The site on this bacterial RiboL-PSP-HEPN domain-containing protein posed a problem of mixed chemistry. Its helices presented hydrophobic side chains among charged ones, with lysines in one area and a pair of carboxylates in another, so a binder had to cover nonpolar surface without leaving buried charges unpaired. All structures and binding effects described here were inferred by computation, not observed in experiments.

Target sequence: MTTELLPNLLKRVGQAEKEAHGILSSHEASKSRIIFLEGLLRDIRSMPVDVETYFQESIKCLEVGCIRAGMVLAWSGLFEILAERLYADKEAEIRSLRPKWKFKDLAELKEQCPESQILDVGKEVGVIKKAHLKVLHGHLATRNQCAHPTVYLPSLNVGIGYVDELIAFTKLYISP

Starting minibinder, 64 residues: MEEERRAFAEFAAAELRRRGVSAEEIDDLLPLFLASKFPSPILRSIPDFQVLFAILEEYLRENQ

Here is the predicted structure of the unmutated complex.
Amino acid sequence: MTTELLPNLLKRVGQAEKEAHGILSSHEASKSRIIFLEGLLRDIRSMPVDVETYFQESIKCLEVGCIRAGMVLAWSGLFEILAERLYADKEAEIRSLRPKWKFKDLAELKEQCPESQILDVGKEVGVIKKAHLKVLHGHLATRNQCAHPTVYLPSLNVGIGYVDELIAFTKLYISP
Amino acid sequence: MEEERRAFAEFAAAELRRRGVSAEEIDDLLPLFLASKFPSPILRSIPDFQVLFAILEEYLRENQ
Repeated sequence: MTTELLPNLLKRVGQAEKEAHGILSSHEASKSRIIFLEGLLRDIRSMPVDVETYFQESIKCLEVGCIRAGMVLAWSGLFEILAERLYADKEAEIRSLRPKWKFKDLAELKEQCPESQILDVGKEVGVIKKAHLKVLHGHLATRNQCAHPTVYLPSLNVGIGYVDELIAFTKLYISP
Repeated sequence: MEEERRAFAEFAAAELRRRGVSAEEIDDLLPLFLASKFPSPILRSIPDFQVLFAILEEYLRENQ
């Protein structure tokens, strides 16, 4: 039963190369969409119910072609887990490093402080890995493009990859 | 058992160490790379992960 992981790695490399060449974006993406969407649903079953709900809705948005909406919801799910862990583990350190931040609880922290700055302090206090911080800022920038009335129109494959990677991040940061 | 995933992880970790990547950085990079089944354009744009895509291609050639 270990063969599925290596074929998935092969598929990821092949899919990225084909997307660069534009040959398989519409047809092969449609065939593999169902397999990946079902896999995503399986991957989120271990998550807290509140976070699982965001990813379930995110995946449903991908299924119906609302790609940007799906990406925004996936970011919300990931950021909640990161913010909860950061607050639970390192509240005192955050207050020490950011003495001018005024917050009484996690909800106020999220409302008063930009997400980008919360990510930065998350790395500074050792919750967010250095290598992950760059990726997370990139995903945040992409979420912002999705949330603004712009002409950013990601493909389904881009949306699936975004949501898949955010699910992967979430699983890495959930305590067992 | 995740035998093939573990085999690639061992190969990739050894190759990263040979290239001078610290153990802490390997532990940060590799789990995310392996967990991401459908790589985003962002992951592909970051040099440390670009190295991992190249290592994956080499691994696949050697284990046809």

In the starting model, the binder's second helix placed Asp28 against target Lys129, and Leu32 against target His132, Phe169 and Leu172. In the following loop, Lys37 and Phe38 made backbone hydrogen bonds with target Asp164. Binder Ile42, Leu43, Ile46 and Phe49 gathered around target Val135. This design was the first reference, meaning the best design so far, on which each trial was built and against which it was judged.

Trial 1, E3L/S40R, was predicted to weaken binding greatly. Binder Glu3 had no steady contact, whereas Ser40 had hydrogen-bonded to target Glu165. Arginine could in principle pair with that carboxylate but may have been too long for the space; the variant could not be placed reliably enough to tell.

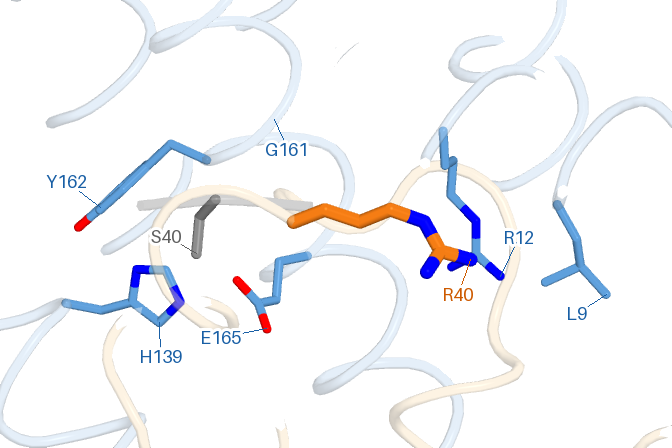
S40R overlaid on the reference pose near target His139, Tyr162 and Glu165, with the old side chain gray, the new one orange and target residues blue. These views use one predicted model apiece and draw its polar contacts as dashes; the description keeps to bonds found in a majority of the models.

Trial 2, A35Q/K37Y, came out far behind in the prediction. Binder Ala35 had rested on target Ala168, and Lys37 had formed a salt bridge with target Asp43. No dependable pose emerged, and either crowding by glutamine or loss of the positive charge could have been responsible.

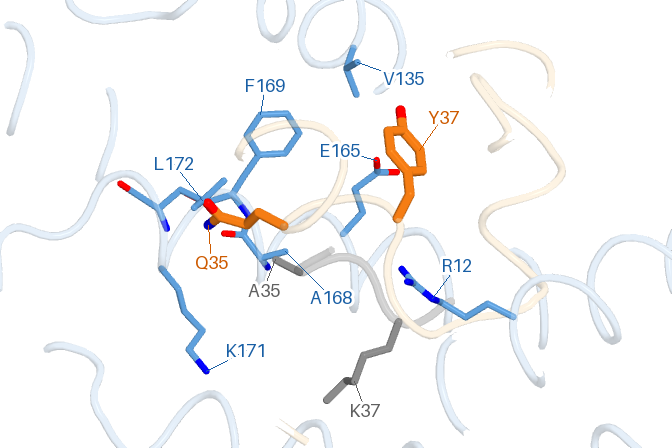
K37Y and A35Q overlaid on the reference pose, with target Glu165, Ala168 and Leu172.

In trial 3, M1R/L34D gave a much poorer predicted binder of uncertain placement. Neither original residue had steadily touched the target, so contacts did not explain the result. Aspartate, a poor helix former, may have destabilized the binder's second helix.

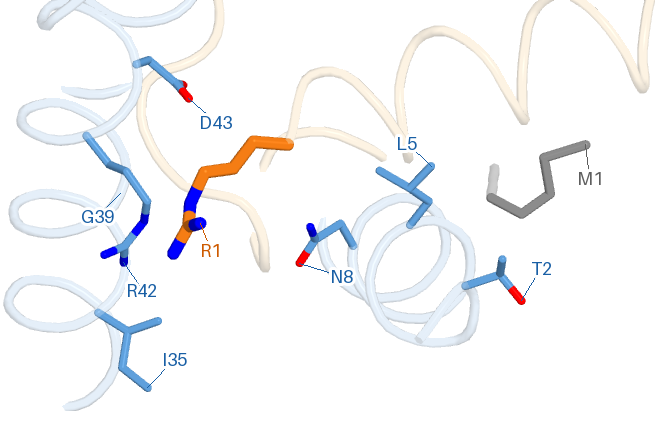
M1R overlaid on the reference pose, with target Leu5, Arg42 and Asp43.

Trial 4 combined F8D/K37N and was predicted to be strongly deleterious, leaving the pose unresolved. Asparagine could not reproduce the lysine's salt bridge to target Asp43. Binder Phe8, in the first helix, had no steady target contact, but exchanging its ring for a charge might have disturbed the fold.

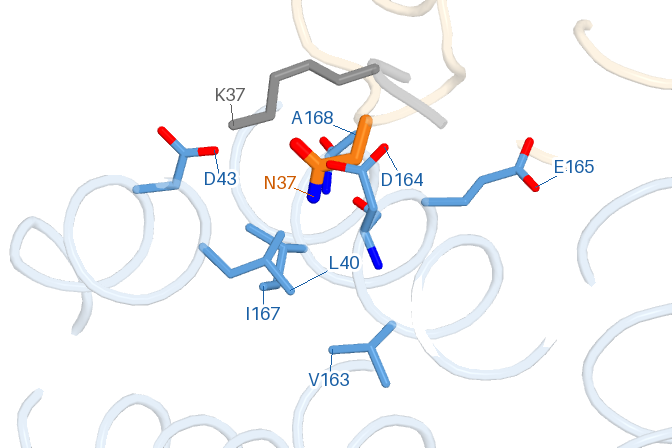
K37N overlaid on the reference pose, with target Leu40, Asp43 and Asp164.

Trial 5, E4F/F38L/S40L, fell far behind in the prediction. Binder Glu4 had touched target Thr3, while Phe38 had lain against target Phe36, Ile160 and Asp164. The two leucines removed an aromatic ring and the hydroxyl that bonded to target Glu165, both plausible costs, although the new contacts could not be established.

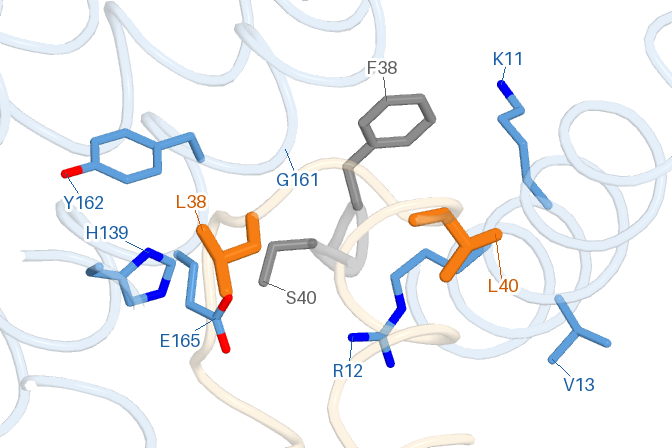
F38L and S40L overlaid on the reference pose, with target Gly161, Tyr162 and Glu165.

With K37R/F38Y/I42V, trial 6 produced a poorer predicted binder. Binder Ile42, in the third helix, had contacted target Val135, Gly138 and His139. All three substitutions were conservative, yet the complex was not modelled with confidence. The loop may have had trouble accommodating a broader cation or an added hydroxyl beside target Phe36.

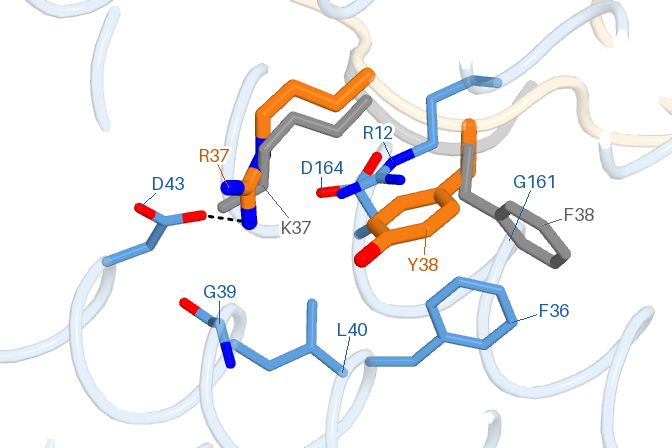
F38Y and K37R with target Phe36, Leu40, Asp43 and Asp164.

Trial 7, K37R/Y59F, was predicted to weaken binding sharply and gave no trustworthy pose. Binder Tyr59, in the fourth helix, had no steady target contact. A positive charge at position 37 was apparently no guarantee of keeping the interface, though the lost tyrosine hydroxyl could also have mattered.

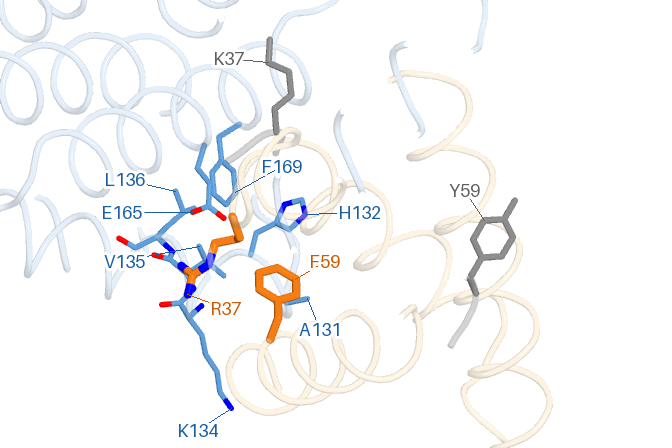
K37R and Y59F overlaid on the reference pose, with target His132, Val135 and Glu165.

In trial 8, L29I/F38L was predicted to be highly deleterious. Binder Leu29 had leaned on target Ala131, and a β-branched replacement may have suited its helix less well. Leucine at position 38 again removed the ring beside target Phe36. The variant's placement was too uncertain to separate these explanations.

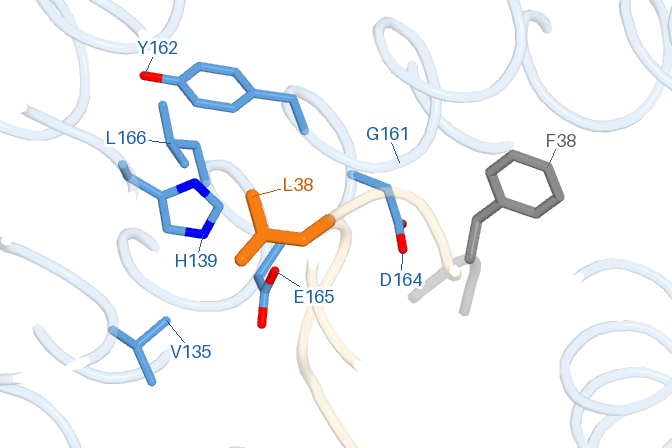
F38L overlaid on the reference pose, with target Gly161, Asp164 and Glu165.

Trial 9, K37H/I42V, was predicted to strengthen binding greatly. Binder His37 gave up the salt bridge to target Asp43 but lay against Phe36 and Leu40, and it added a hydrogen bond to Asp164 while keeping the backbone one. Val42 retained the isoleucine's partners. As the pose shifted, binder Phe38 reached target Arg33, Ser40 met target Gly161, and Glu4 left target Thr3. A compact ring able to hydrogen-bond seemed well suited to this boundary between nonpolar and acidic surface, although neither substitution was tested alone. Both entered the reference.

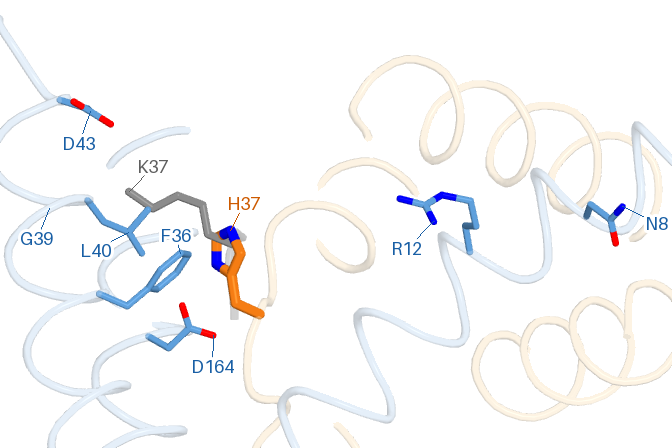
K37H with target Phe36, Leu40, Asp43 and Asp164.

Trial 10, E4R/H37V, yielded a far poorer predicted binder with no reliable placement. Binder Glu4 had only grazed target Leu9. The likelier cost lay at position 37, where valine offered neither a ring for target Phe36 nor a side-chain hydrogen bond for Asp164.

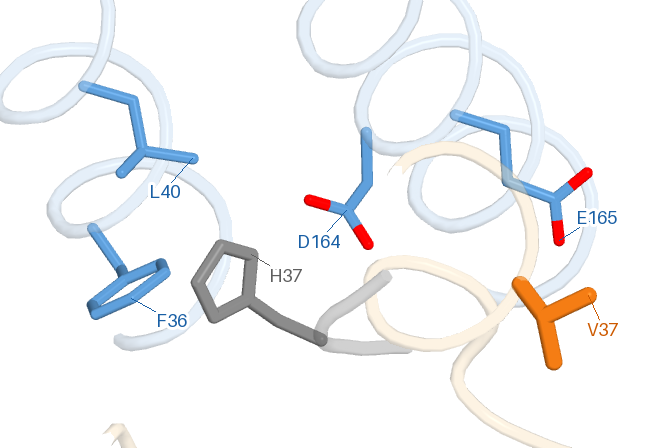
H37V overlaid on the reference pose, with target Phe36, Leu40 and Asp164.

E4R/L60R, in trial 11, came out far behind in the prediction, its pose undetermined. Both positions were peripheral, with binder Leu60 just brushing target Leu10 and Gly14. Such faint contacts did not account for so large a loss.

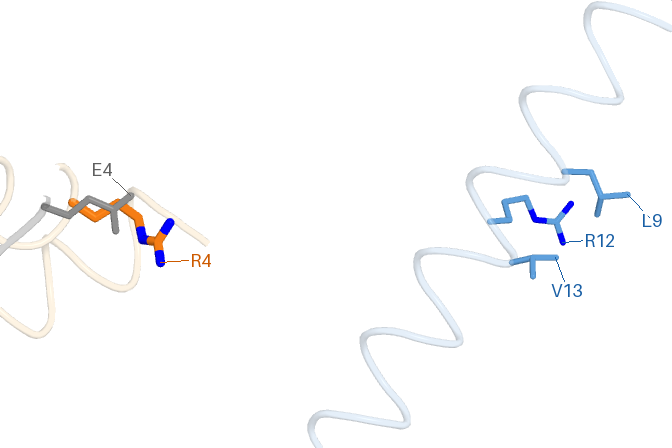
E4R with target Leu9, Arg12 and Val13.

Trial 12 introduced S36N/F38Y/L60F and was predicted to weaken binding markedly. Binder Ser36 had lightly touched target Asp164 and Glu165, while Phe38 had nestled among target Arg33, Phe36, Leu37, Ile160 and Asp164. Larger polar groups may have crowded this loop, but no credible pose was available to check that or the role of Phe60.

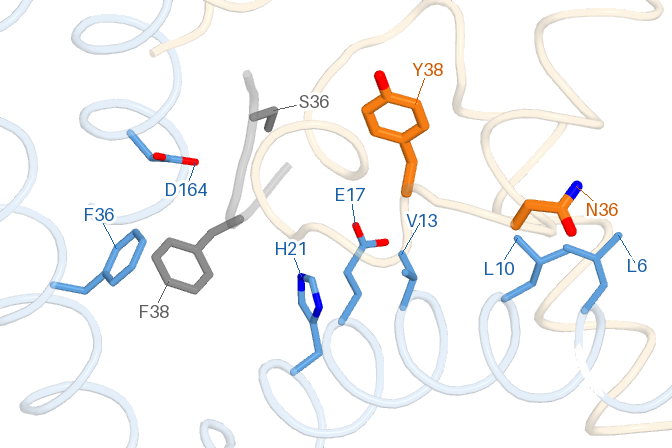
F38Y and S36N overlaid on the reference pose, with target residues including Phe36 and Asp164.

Trial 13, E4D/D28I/L32I, was predicted to be strongly deleterious and left the binder's position unclear. Ile28 could not form the aspartate's salt bridge with target Lys129. Branching closer to the backbone at position 32 may also have spoiled the leucine's fit against target His132, Phe169 and Leu172.

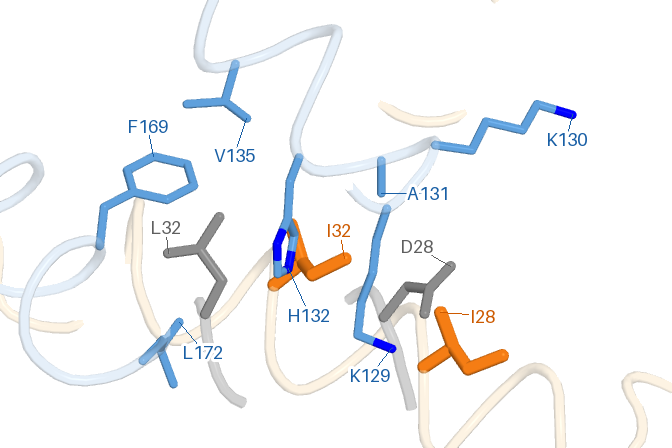
L32I and D28I overlaid on the reference pose, with target Lys129, His132, Phe169 and Leu172.

In trial 14, P31I/I46V came out ahead in the prediction. Binder Pro31 had scarcely reached target Leu172, whereas Ile31 settled against it, and Val46 kept the contacts with target Lys134 and Val135. The pose moved, bringing binder Leu32 onto target Val135 and breaking the salt bridge from Asp28 to target Lys129. Added nonpolar contact, and perhaps a more regular helix without proline, may have outweighed that loss. Both substitutions were carried forward.

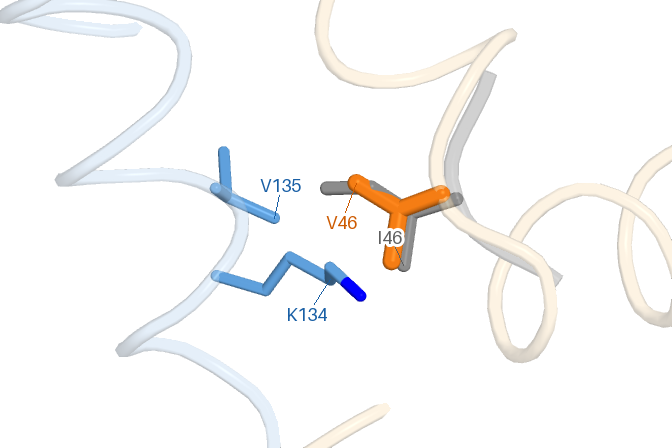
I46V with target Lys134 and Val135.

Trial 15, H37G/V42I, made a much poorer predicted binder that could not be positioned with confidence. Glycine removed the ring that had met target Phe36, Leu40 and Asp164, and probably loosened the loop. The restored isoleucine had earlier shared valine's partners, making it the less obvious cause.

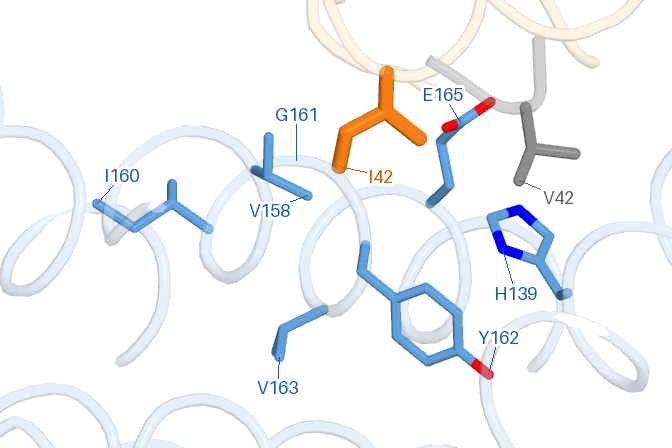
V42I overlaid on the reference pose, with target His139, Tyr162 and Glu165.

Trial 16, V21Y/E25D/L60R, was predicted to be beneficial. In a shifted pose, binder Asp25 formed a salt bridge with target Lys130, which Glu25 had only skimmed. Arg60 lay against target Pro7, where the reference's leucine had no steady contact, and position 21 stayed out of the interface. Since L60R had also appeared in trial 11, with the opposite outcome, its own contribution was uncertain. All three substitutions joined the reference.

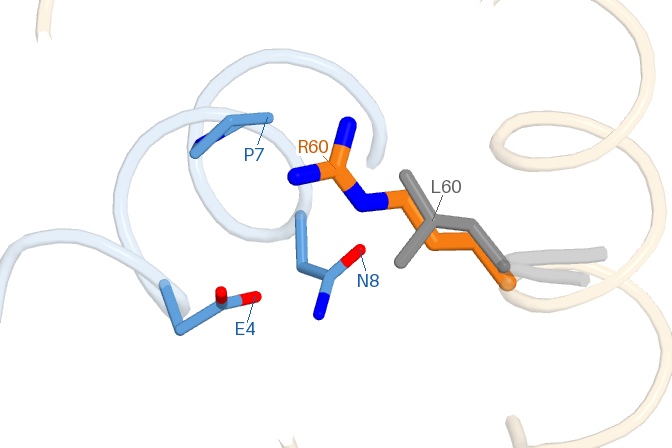
L60R with target Glu4, Pro7 and Asn8.

With E24R/A35Q/F49Y, trial 17 finished far behind in the prediction. Reversing the charge of binder Glu24 removed its salt bridge to target Lys129. Gln35 lost alanine's light contacts with target Asp164 and Ala168, and Tyr49 merely grazed target Ala20, whereas phenylalanine had covered Val135. The binder moved, and its Ile31, Leu32 and His37 parted from target Leu172, Val135 and Phe36, respectively. Charge repulsion and added polar bulk could both have contributed.

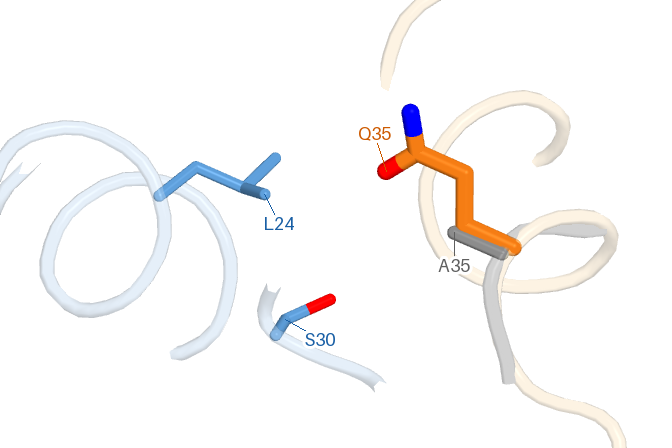
A35Q with the reference binder overlaid on the new pose, near target Leu24 and Ser30.

Trial 18, L29V/L43M, was predicted to weaken binding severely. The shorter Val29 barely reached target Ala131 and His132, while Met43 kept leucine's contact with target Glu165 but lost Val135. In the altered pose, binder His37 left target Phe36 and Leu40, and Phe38 left target Arg33. One or both leucines may therefore have helped hold the loop in register.

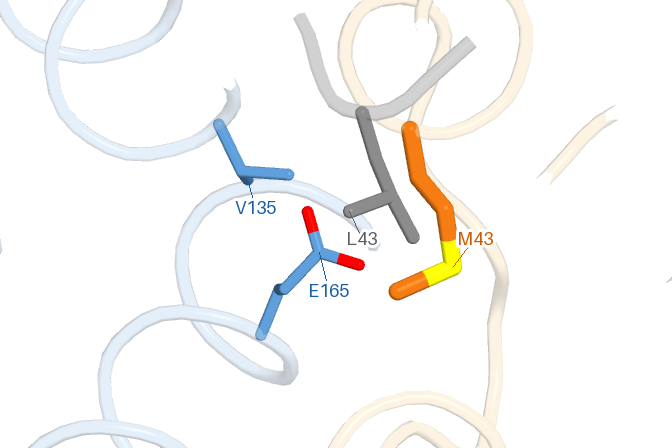
L43M with target Val135 and Glu165.

The best design overall came from trial 16 and carried V21Y/E25D/P31I/K37H/I42V/I46V/L60R. It was a far better predicted binder than the start, with a confidently modelled interface.

Final sequence: MEEERRAFAEFAAAELRRRGYSAEDIDDLLILFLASHFPSPVLRSVPDFQVLFAILEEYRRENQ

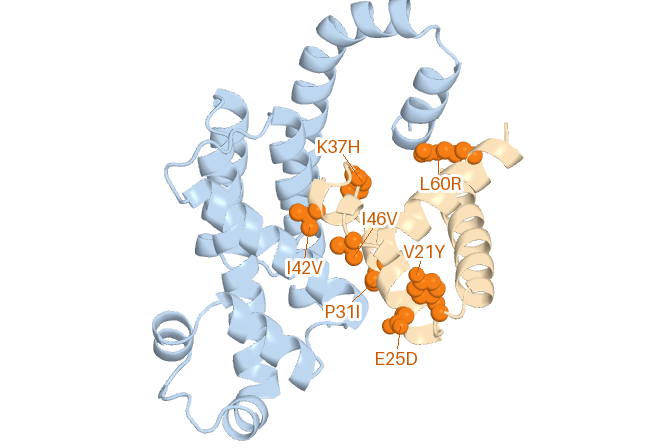
The final complex, with the target pale blue, the binder pale orange and side chains that differ from the start as orange spheres.

The predictions favored a binder loop anchored to target Asp164 by backbone hydrogen bonds, with histidine at position 37 and phenylalanine at 38 against the surface around target Phe36, and small hydroxyl side chains at 36 and 40 for target Glu165. They also favored nonpolar cover for target Val135 from binder Leu32, Val42, Leu43, Val46 and Phe49, extended by Leu29 on target Ala131 and Ile31 on target Leu172. At the edge, acidic residues at binder positions 24 and 25 complemented target Lys129 and Lys130.

The predictions disfavored variants with tyrosine, asparagine, arginine, valine or glycine at binder position 37, leucine or tyrosine at 38, larger side chains at 35, 36 or 40, or a positive charge at 24. The same held for replacing the interface leucines or putting aspartate at hydrophobic positions 8 and 34. Because substitutions always came in groups, each of these preferences remained an inference, but together they pointed to closely fitted rings and aliphatic groups, bordered by matching polar partners.